Side-chain swaps in a nanobody against a grass expansin

The target was an expansin from the PACMAD clade of grasses: MSSASADVVATSAPPPPSSAPAPPIGWLRAHATFYGGADASGTMGGACGYGNLYAQGYGSRTAALSTVLFNDGASCGQCYKIACDRKLEPTWCKPGVTVTVTATNFCPPNLELPDGGWCNSQRPHFDMAQPSWEKIGIASRGIIPVIYQRVPCVRRGGVRFMINGHDYFNLVLVTNVGGAGSIKSMDVKSSDSADWMPMARNWGANFHSMAYLSGKMLSFRVTITDGQTLVFTNVVPAGWTFGMTFASNLQFKSSP

The starting binder was a 122-residue nanobody: QVQLQESGGGLVQAGGSLRLSCAASGTTSRIFAWGWYRQAPGKERELVAGISRGGDTNYADSVKGRFTISRDNAKNTVYLQMNSLKPEDTAVYYCAVLTLEDIGEKRFDTYWGQGTQVTVSS

Co-folded model of the target and the binder:
Amino acid sequence: MSSASADVVATSAPPPPSSAPAPPIGWLRAHATFYGGADASGTMGGACGYGNLYAQGYGSRTAALSTVLFNDGASCGQCYKIACDRKLEPTWCKPGVTVTVTATNFCPPNLELPDGGWCNSQRPHFDMAQPSWEKIGIASRGIIPVIYQRVPCVRRGGVRFMINGHDYFNLVLVTNVGGAGSIKSMDVKSSDSADWMPMARNWGANFHSMAYLSGKMLSFRVTITDGQTLVFTNVVPAGWTFGMTFASNLQFKSSP
Amino acid sequence: QVQLQESGGGLVQAGGSLRLSCAASGTTSRIFAWGWYRQAPGKERELVAGISRGGDTNYADSVKGRFTISRDNAKNTVYLQMNSLKPEDTAVYYCAVLTLEDIGEKRFDTYWGQGTQVTVSS
């Protein structure tokens, strides 16, 4: 599992909470660093399990989340609008710009630091793909205060399912999810049964089933974290093999 | 590399019980699922029971209600409790694990134990 780090400013402690003006209504405070290089090539293989973010259509508008935001992977796929907080950082913030990012990775505490660093277990923090961070901050700084809000994800095309595993173990990665962006629950049904079988979150956006599913036509029932549910009937054709990806023609609405 | 050591097989009377153990060593952090398979003479190997990292289980129809798979995470050991044994359960029982060898490509490989004989006499 690949995780981002706050290595740009790993030796400095975050500032203590301040008496700065409250953020606008609906926005929350955090800090942002960047990783992955100028072309974001180092952001691949993150803890959400998406692998190559360009191949999956997520591009470079992505971020690794600190512990309190990541929720053990339940936040994978959800979208955040982020702005640099000019009231706290008048010099290193670009004015009037926001960026929307998808949560794709985990930013772990740095155990080499006494307090765990920017991504310690208590701080809300975004370690953004560098091109996305640079839309709102000036790169020589390395760390900026931000305000953020969770927003619906906008996706082109339908939800996609990639099936991995071996033998009796089926690991399904759900990508290109609109609406809340993150998955609450998932069920699978094979063509030879009328019964939905619940799947378990394995990690990130990967859900597994221990049922024997190889080669059978499959349907999925997916509920996202805003409560919307869609049924993807027979989205996986008979004769599938591990490693294949199947695109649906269905997508979640921006709100329930 | 994962190494597996099965134990607990033997001879038992019909209606009796046995508990198989499979201890894993090596790079066990990459194990995503454990399985018990069995192979009787002249027959194809079949999955008996499987358990995921998260504790989800699956059982062959022929053993449901009689066999229970479980894990002890601290010992990296999986167990198969076999109750109400029948002569048809006679086989070599193999422990197998699924490992995730490449997280980006999600490639899984299987490692097998050496097998342990279970013989159920009538």

The site centered on target residues 164–171, 200–203 and 208–211, bordered by a glycine-rich loop at 45–52. It offered aromatic surfaces at Y168, F169 and W203 among polar groups such as D167, N202 and H208. All three of the binder's variable loops (CDRs) touched it, as did framework residues Y37 and L47. Numbering runs sequentially along each chain, without an antibody scheme.

Every structure here was modeled, and every verdict on binding is a prediction drawn from those models. Each design was made from, and compared with, the best so far, called the parent.

Design 1. D56Q + T110F made predicted binding much weaker. In the parent, D56 in CDR2 hydrogen-bonded to target H208, and T110 in CDR3 to target H166. The variant had no reliable pose. Disturbing either bond could have been responsible, and both swaps were dropped.

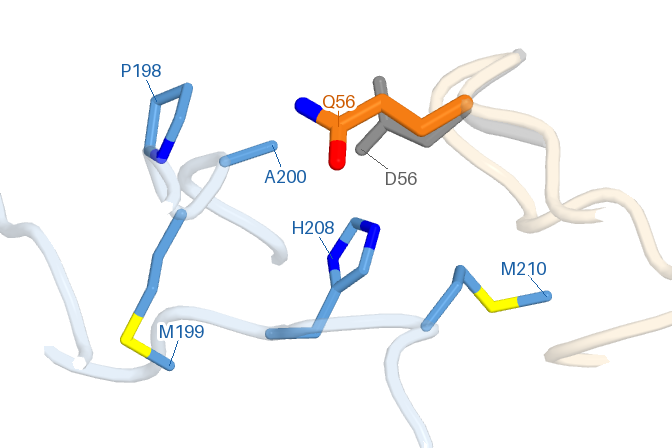
D56Q overlaid on the parent's pose near target H208 and M210, with the old side chain gray, the new one orange and target residues blue. Throughout, dashed lines are the polar contacts of just the one model drawn; some don't hold up in repeat predictions, and the text doesn't count them.

Design 2. L98F was predicted to stabilize the complex greatly. This CDR3 position packed against target H166 and F169 both before and after, so the broader aromatic ring probably fitted the same surface better. Elsewhere, binder F32 gained a backbone hydrogen bond to target N202, and binder D102 reached target G45. This became the parent.

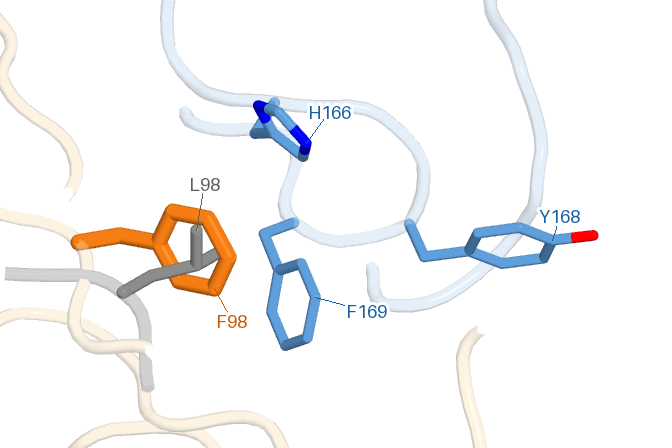
L98F beside target H166, Y168 and F169.

Design 3. A33I + R53Y + D102E was expected to hurt binding badly. The original residues, one in each CDR, had rested on target F169, N202, and G45 with W203, respectively. All three replacements altered shape at occupied spots, but without a dependable pose no culprit could be identified. The parent stayed.

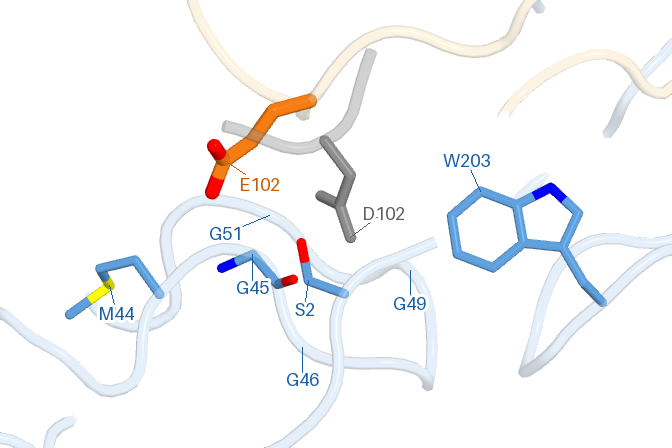
D102E overlaid on the parent's pose near target G45, G46 and W203.

Design 4. G54L left predicted binding about the same. The CDR2 glycine had only grazed target H208, whereas leucine packed on H208 and N202. Binder R53 gained a hydrogen bond to the target backbone, but binder K106 lost one, so gains and losses may have canceled. The swap was not kept.

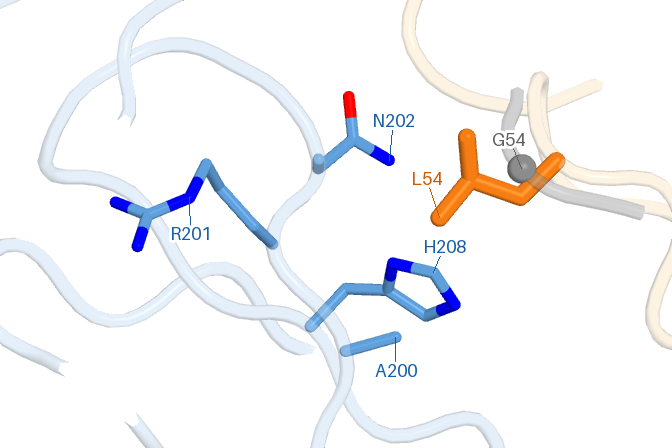
G54L beside target N202 and H208.

Design 5. With F32S + F98E + D102F, predicted binding fell sharply. Binder F32 had covered target F169 and L171, and F98 had covered H166 and F169. No trustworthy pose emerged. Replacing two rings with a small polar group and a charge plausibly undid the hydrophobic center, though D102F may have contributed. None was retained.

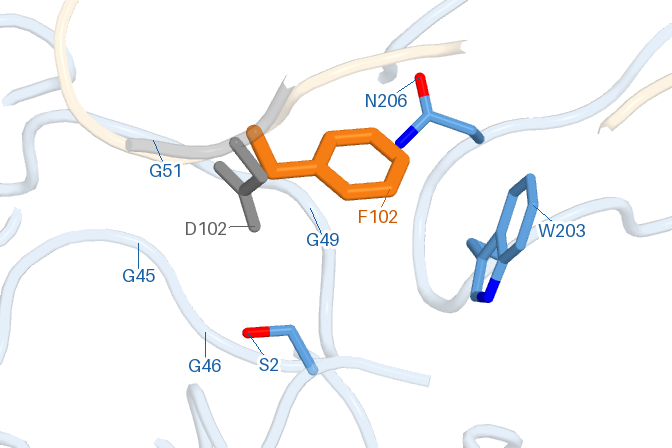
D102F near target G45, G46 and W203.

Design 6. F32L + L100M + D102K was predicted to destabilize the complex severely. Binder L32 kept target F169 and binder M100 kept target W203, but both lost L171. K102 made no lasting contact where aspartate had touched target G45 and W203. The pose shifted too, suggesting that hydrophobic character without the matching shape was insufficient. The parent was unchanged.

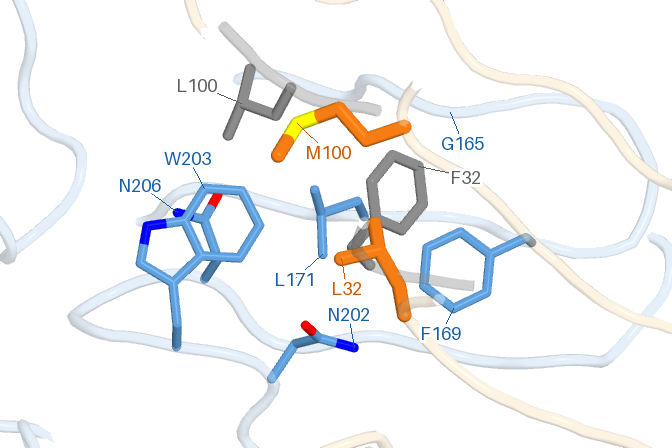
F32L and L100M around target F169, L171 and W203.

Design 7. S29Y + A33F + G54I gave stronger predicted binding. In CDR1, Y29 reached target W203 where serine had hardly touched the target, and F33 added target M210 to alanine's contact with F169. In CDR2, I54 settled against target H208. The pose shifted, and binder Y37 hydrogen-bonded to the backbone of target D167. Larger side chains seemed to fill spare room, although their shares could not be separated. All three entered the new parent.

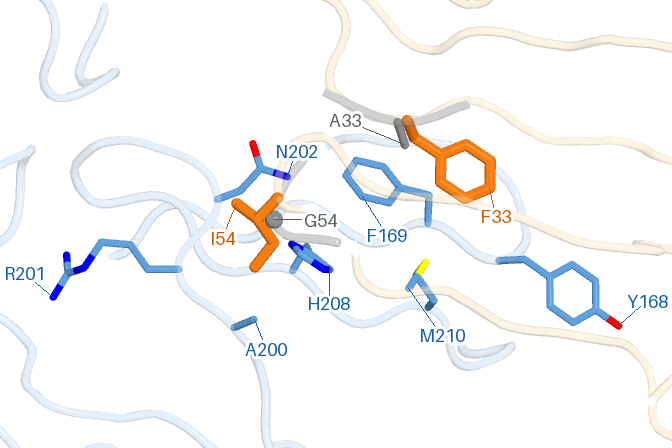
A33F and G54I near target F169, H208 and M210.

Design 8. F32P + R53N + N58K was expected to hurt binding. Proline retained target F169 but gave up the phenylalanine's contacts with L171 and W203. Binder N53 preserved arginine's hydrogen bonds to target N202. In CDR2, K58 packed on target Y168 and M210 but lacked asparagine's bond to the M210 backbone. The missing ring was one plausible cause, and the design was set aside.

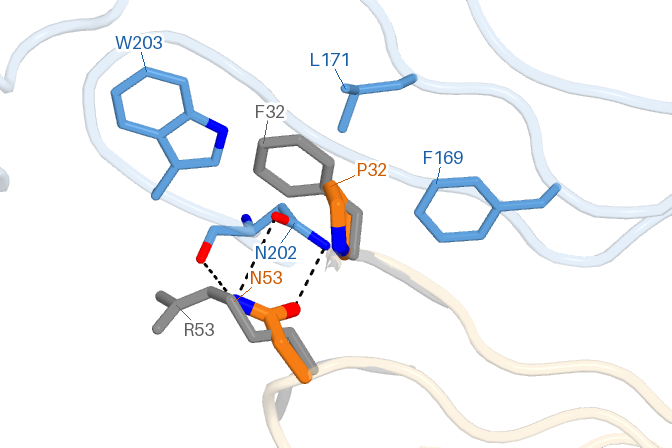
F32P and R53N near target F169, L171, N202 and W203.

Design 9. D56S alone made predicted binding far weaker. Aspartate had hydrogen-bonded to target H208 and packed on M210, while the serine variant could not be placed with confidence. Together with design 1, this suggested that the histidine favored a carboxylate of just this reach. D56 stayed.

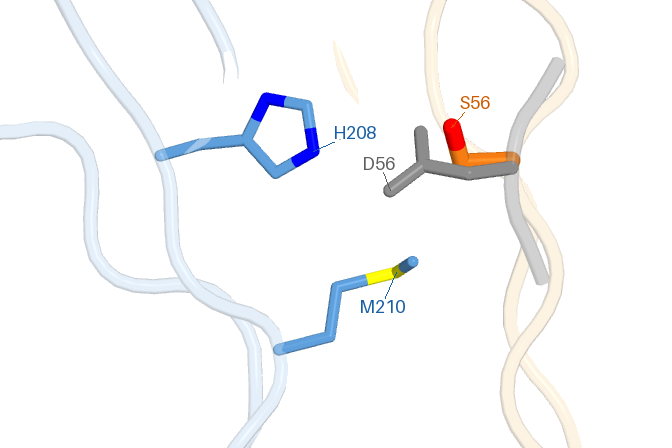
D56S overlaid on the parent's pose beside target H208 and M210.

Design 10. R53Q was predicted to destabilize the complex. Glutamine kept arginine's packing and hydrogen bonds with target N202, although binder Y29 lost target W203. The local contacts did not explain the decline; arginine's length or charge may have mattered. R53 was kept.

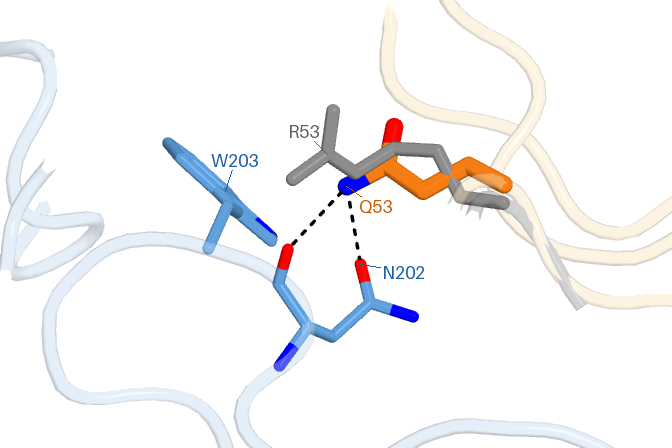
R53Q beside target N202 and W203.

Design 11. Predicted binding was much weaker for Y29N + N58F + F108L. Binder N29 no longer reached target W203, and F58 traded the bond to the target M210 backbone for packing on Y168. In CDR3, L108 touched target N164 and G165 but lost the ring's contact with L171. Several losses coincided, so blame remained shared and the parent stood.

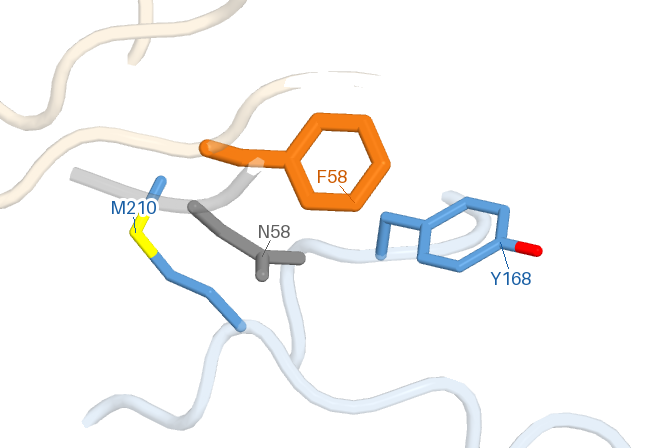
N58F beside target Y168 and M210.

Design 12. F32W + N58W + F98Q was expected to hurt binding greatly. The parent's F32 and F98 both pressed on target F169, while N58 bonded to the target M210 backbone. The variant lacked a credible pose. Tryptophan may have crowded the interface, or glutamine may have been too polar for it. These swaps were discarded.

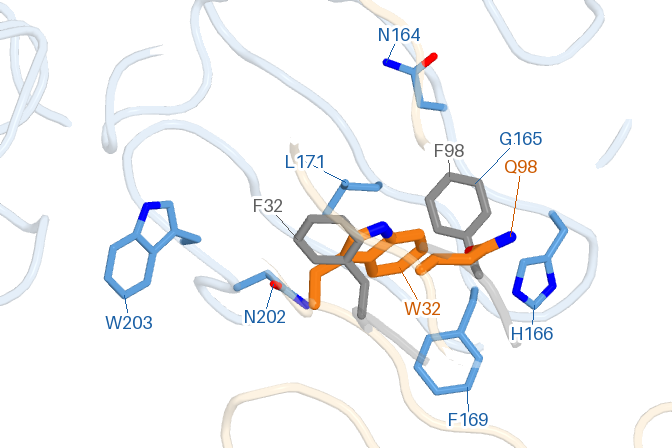
F32W and F98Q around target H166, F169, L171 and W203.

Design 13. F33A + R53N + N58K weakened predicted binding. Alanine kept target F169 but lost M210, and N53 held only the side-chain bond to target N202. K58 again exchanged a hydrogen bond for contact with target Y168. The pose shifted, with binder Y29 and F32 both leaving target W203. No single swap was isolated, and none was carried forward.

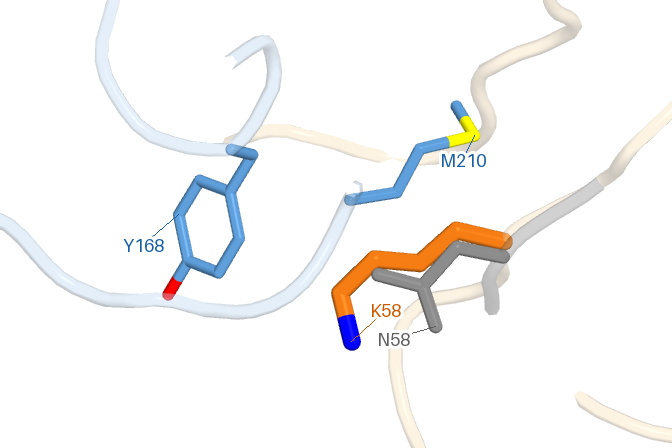
N58K beside target Y168 and M210.

Design 14. N58K + K106L was expected to help binding. K58 still packed on target M210, without asparagine's hydrogen bond. In CDR3, lysine 106 had merely brushed target G45, whereas leucine lay against target Y50 and G51. Nearby, binder G104 formed a backbone-to-backbone hydrogen bond with target N52, though binder Y29 lost target W203. A nonpolar side chain plausibly suited the tyrosine surface, but neither swap was tested alone. This became the parent.

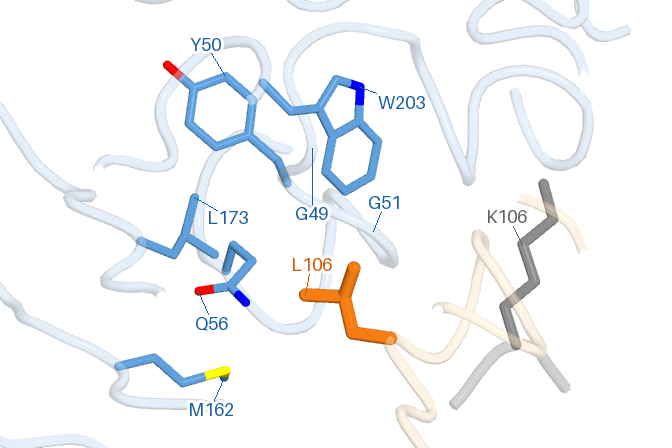
K106L, with the earlier binder overlaid on the new pose, near target G49, Y50 and G51.

Design 15. F33I made predicted binding much weaker. Phenylalanine had spanned target F169 and M210, while isoleucine reached only F169. Binder F32 also lost target F169, and binder R53 lost a hydrogen bond to target N202. Like alanine, the branched side chain apparently could not bridge the patch. F33 stayed.

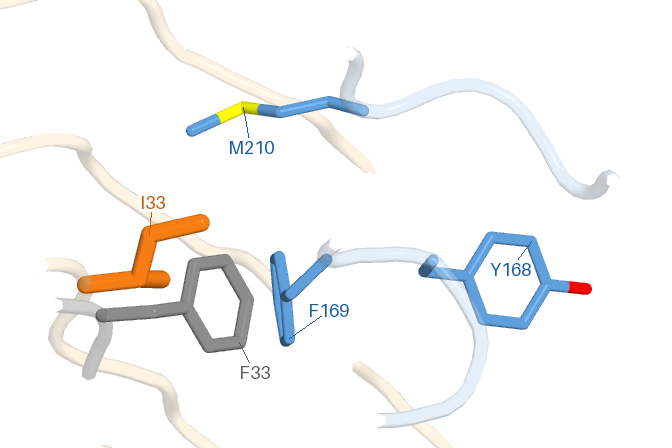
F33I beside target Y168, F169 and M210.

The best overall was design 14, carrying S29Y + A33F + G54I + N58K + L98F + K106L, with a confidently modeled interface and far stronger predicted binding than the start: QVQLQESGGGLVQAGGSLRLSCAASGTTYRIFFWGWYRQAPGKERELVAGISRIGDTKYADSVKGRFTISRDNAKNTVYLQMNSLKPEDTAVYYCAVFTLEDIGELRFDTYWGQGTQVTVSS

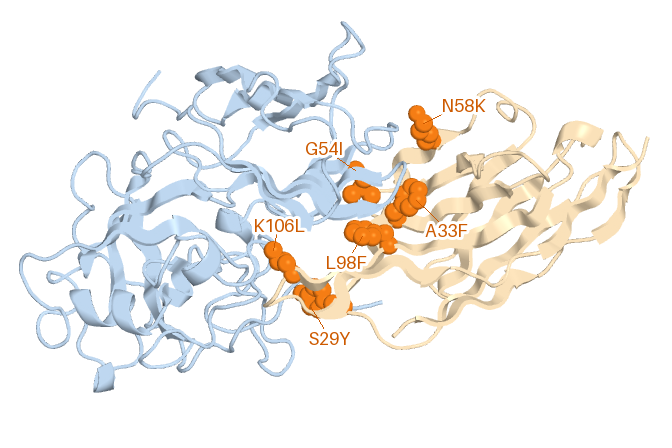
The whole final complex, with the target pale blue, the binder pale orange and side chains differing from the start as orange spheres.

The predictions favored phenylalanines at binder positions 32, 33, 98 and 108, covering target F169, L171 and M210, with nonpolar L100 and I103 against target W203. Single swaps supported the rings at 33 and 98; the rest depended on combined swaps or modeled contacts. Around this center, the models preferred aspartate at 56 for target H208 and arginine at 53 for target N202. The best design also placed leucine at 106 against target Y50, while the separate value of Y29, I54 and K58 remained uncertain. The predictions argued against replacing the central rings with smaller or polar residues, and against substituting D56 or R53, even with groups that could still form hydrogen bonds.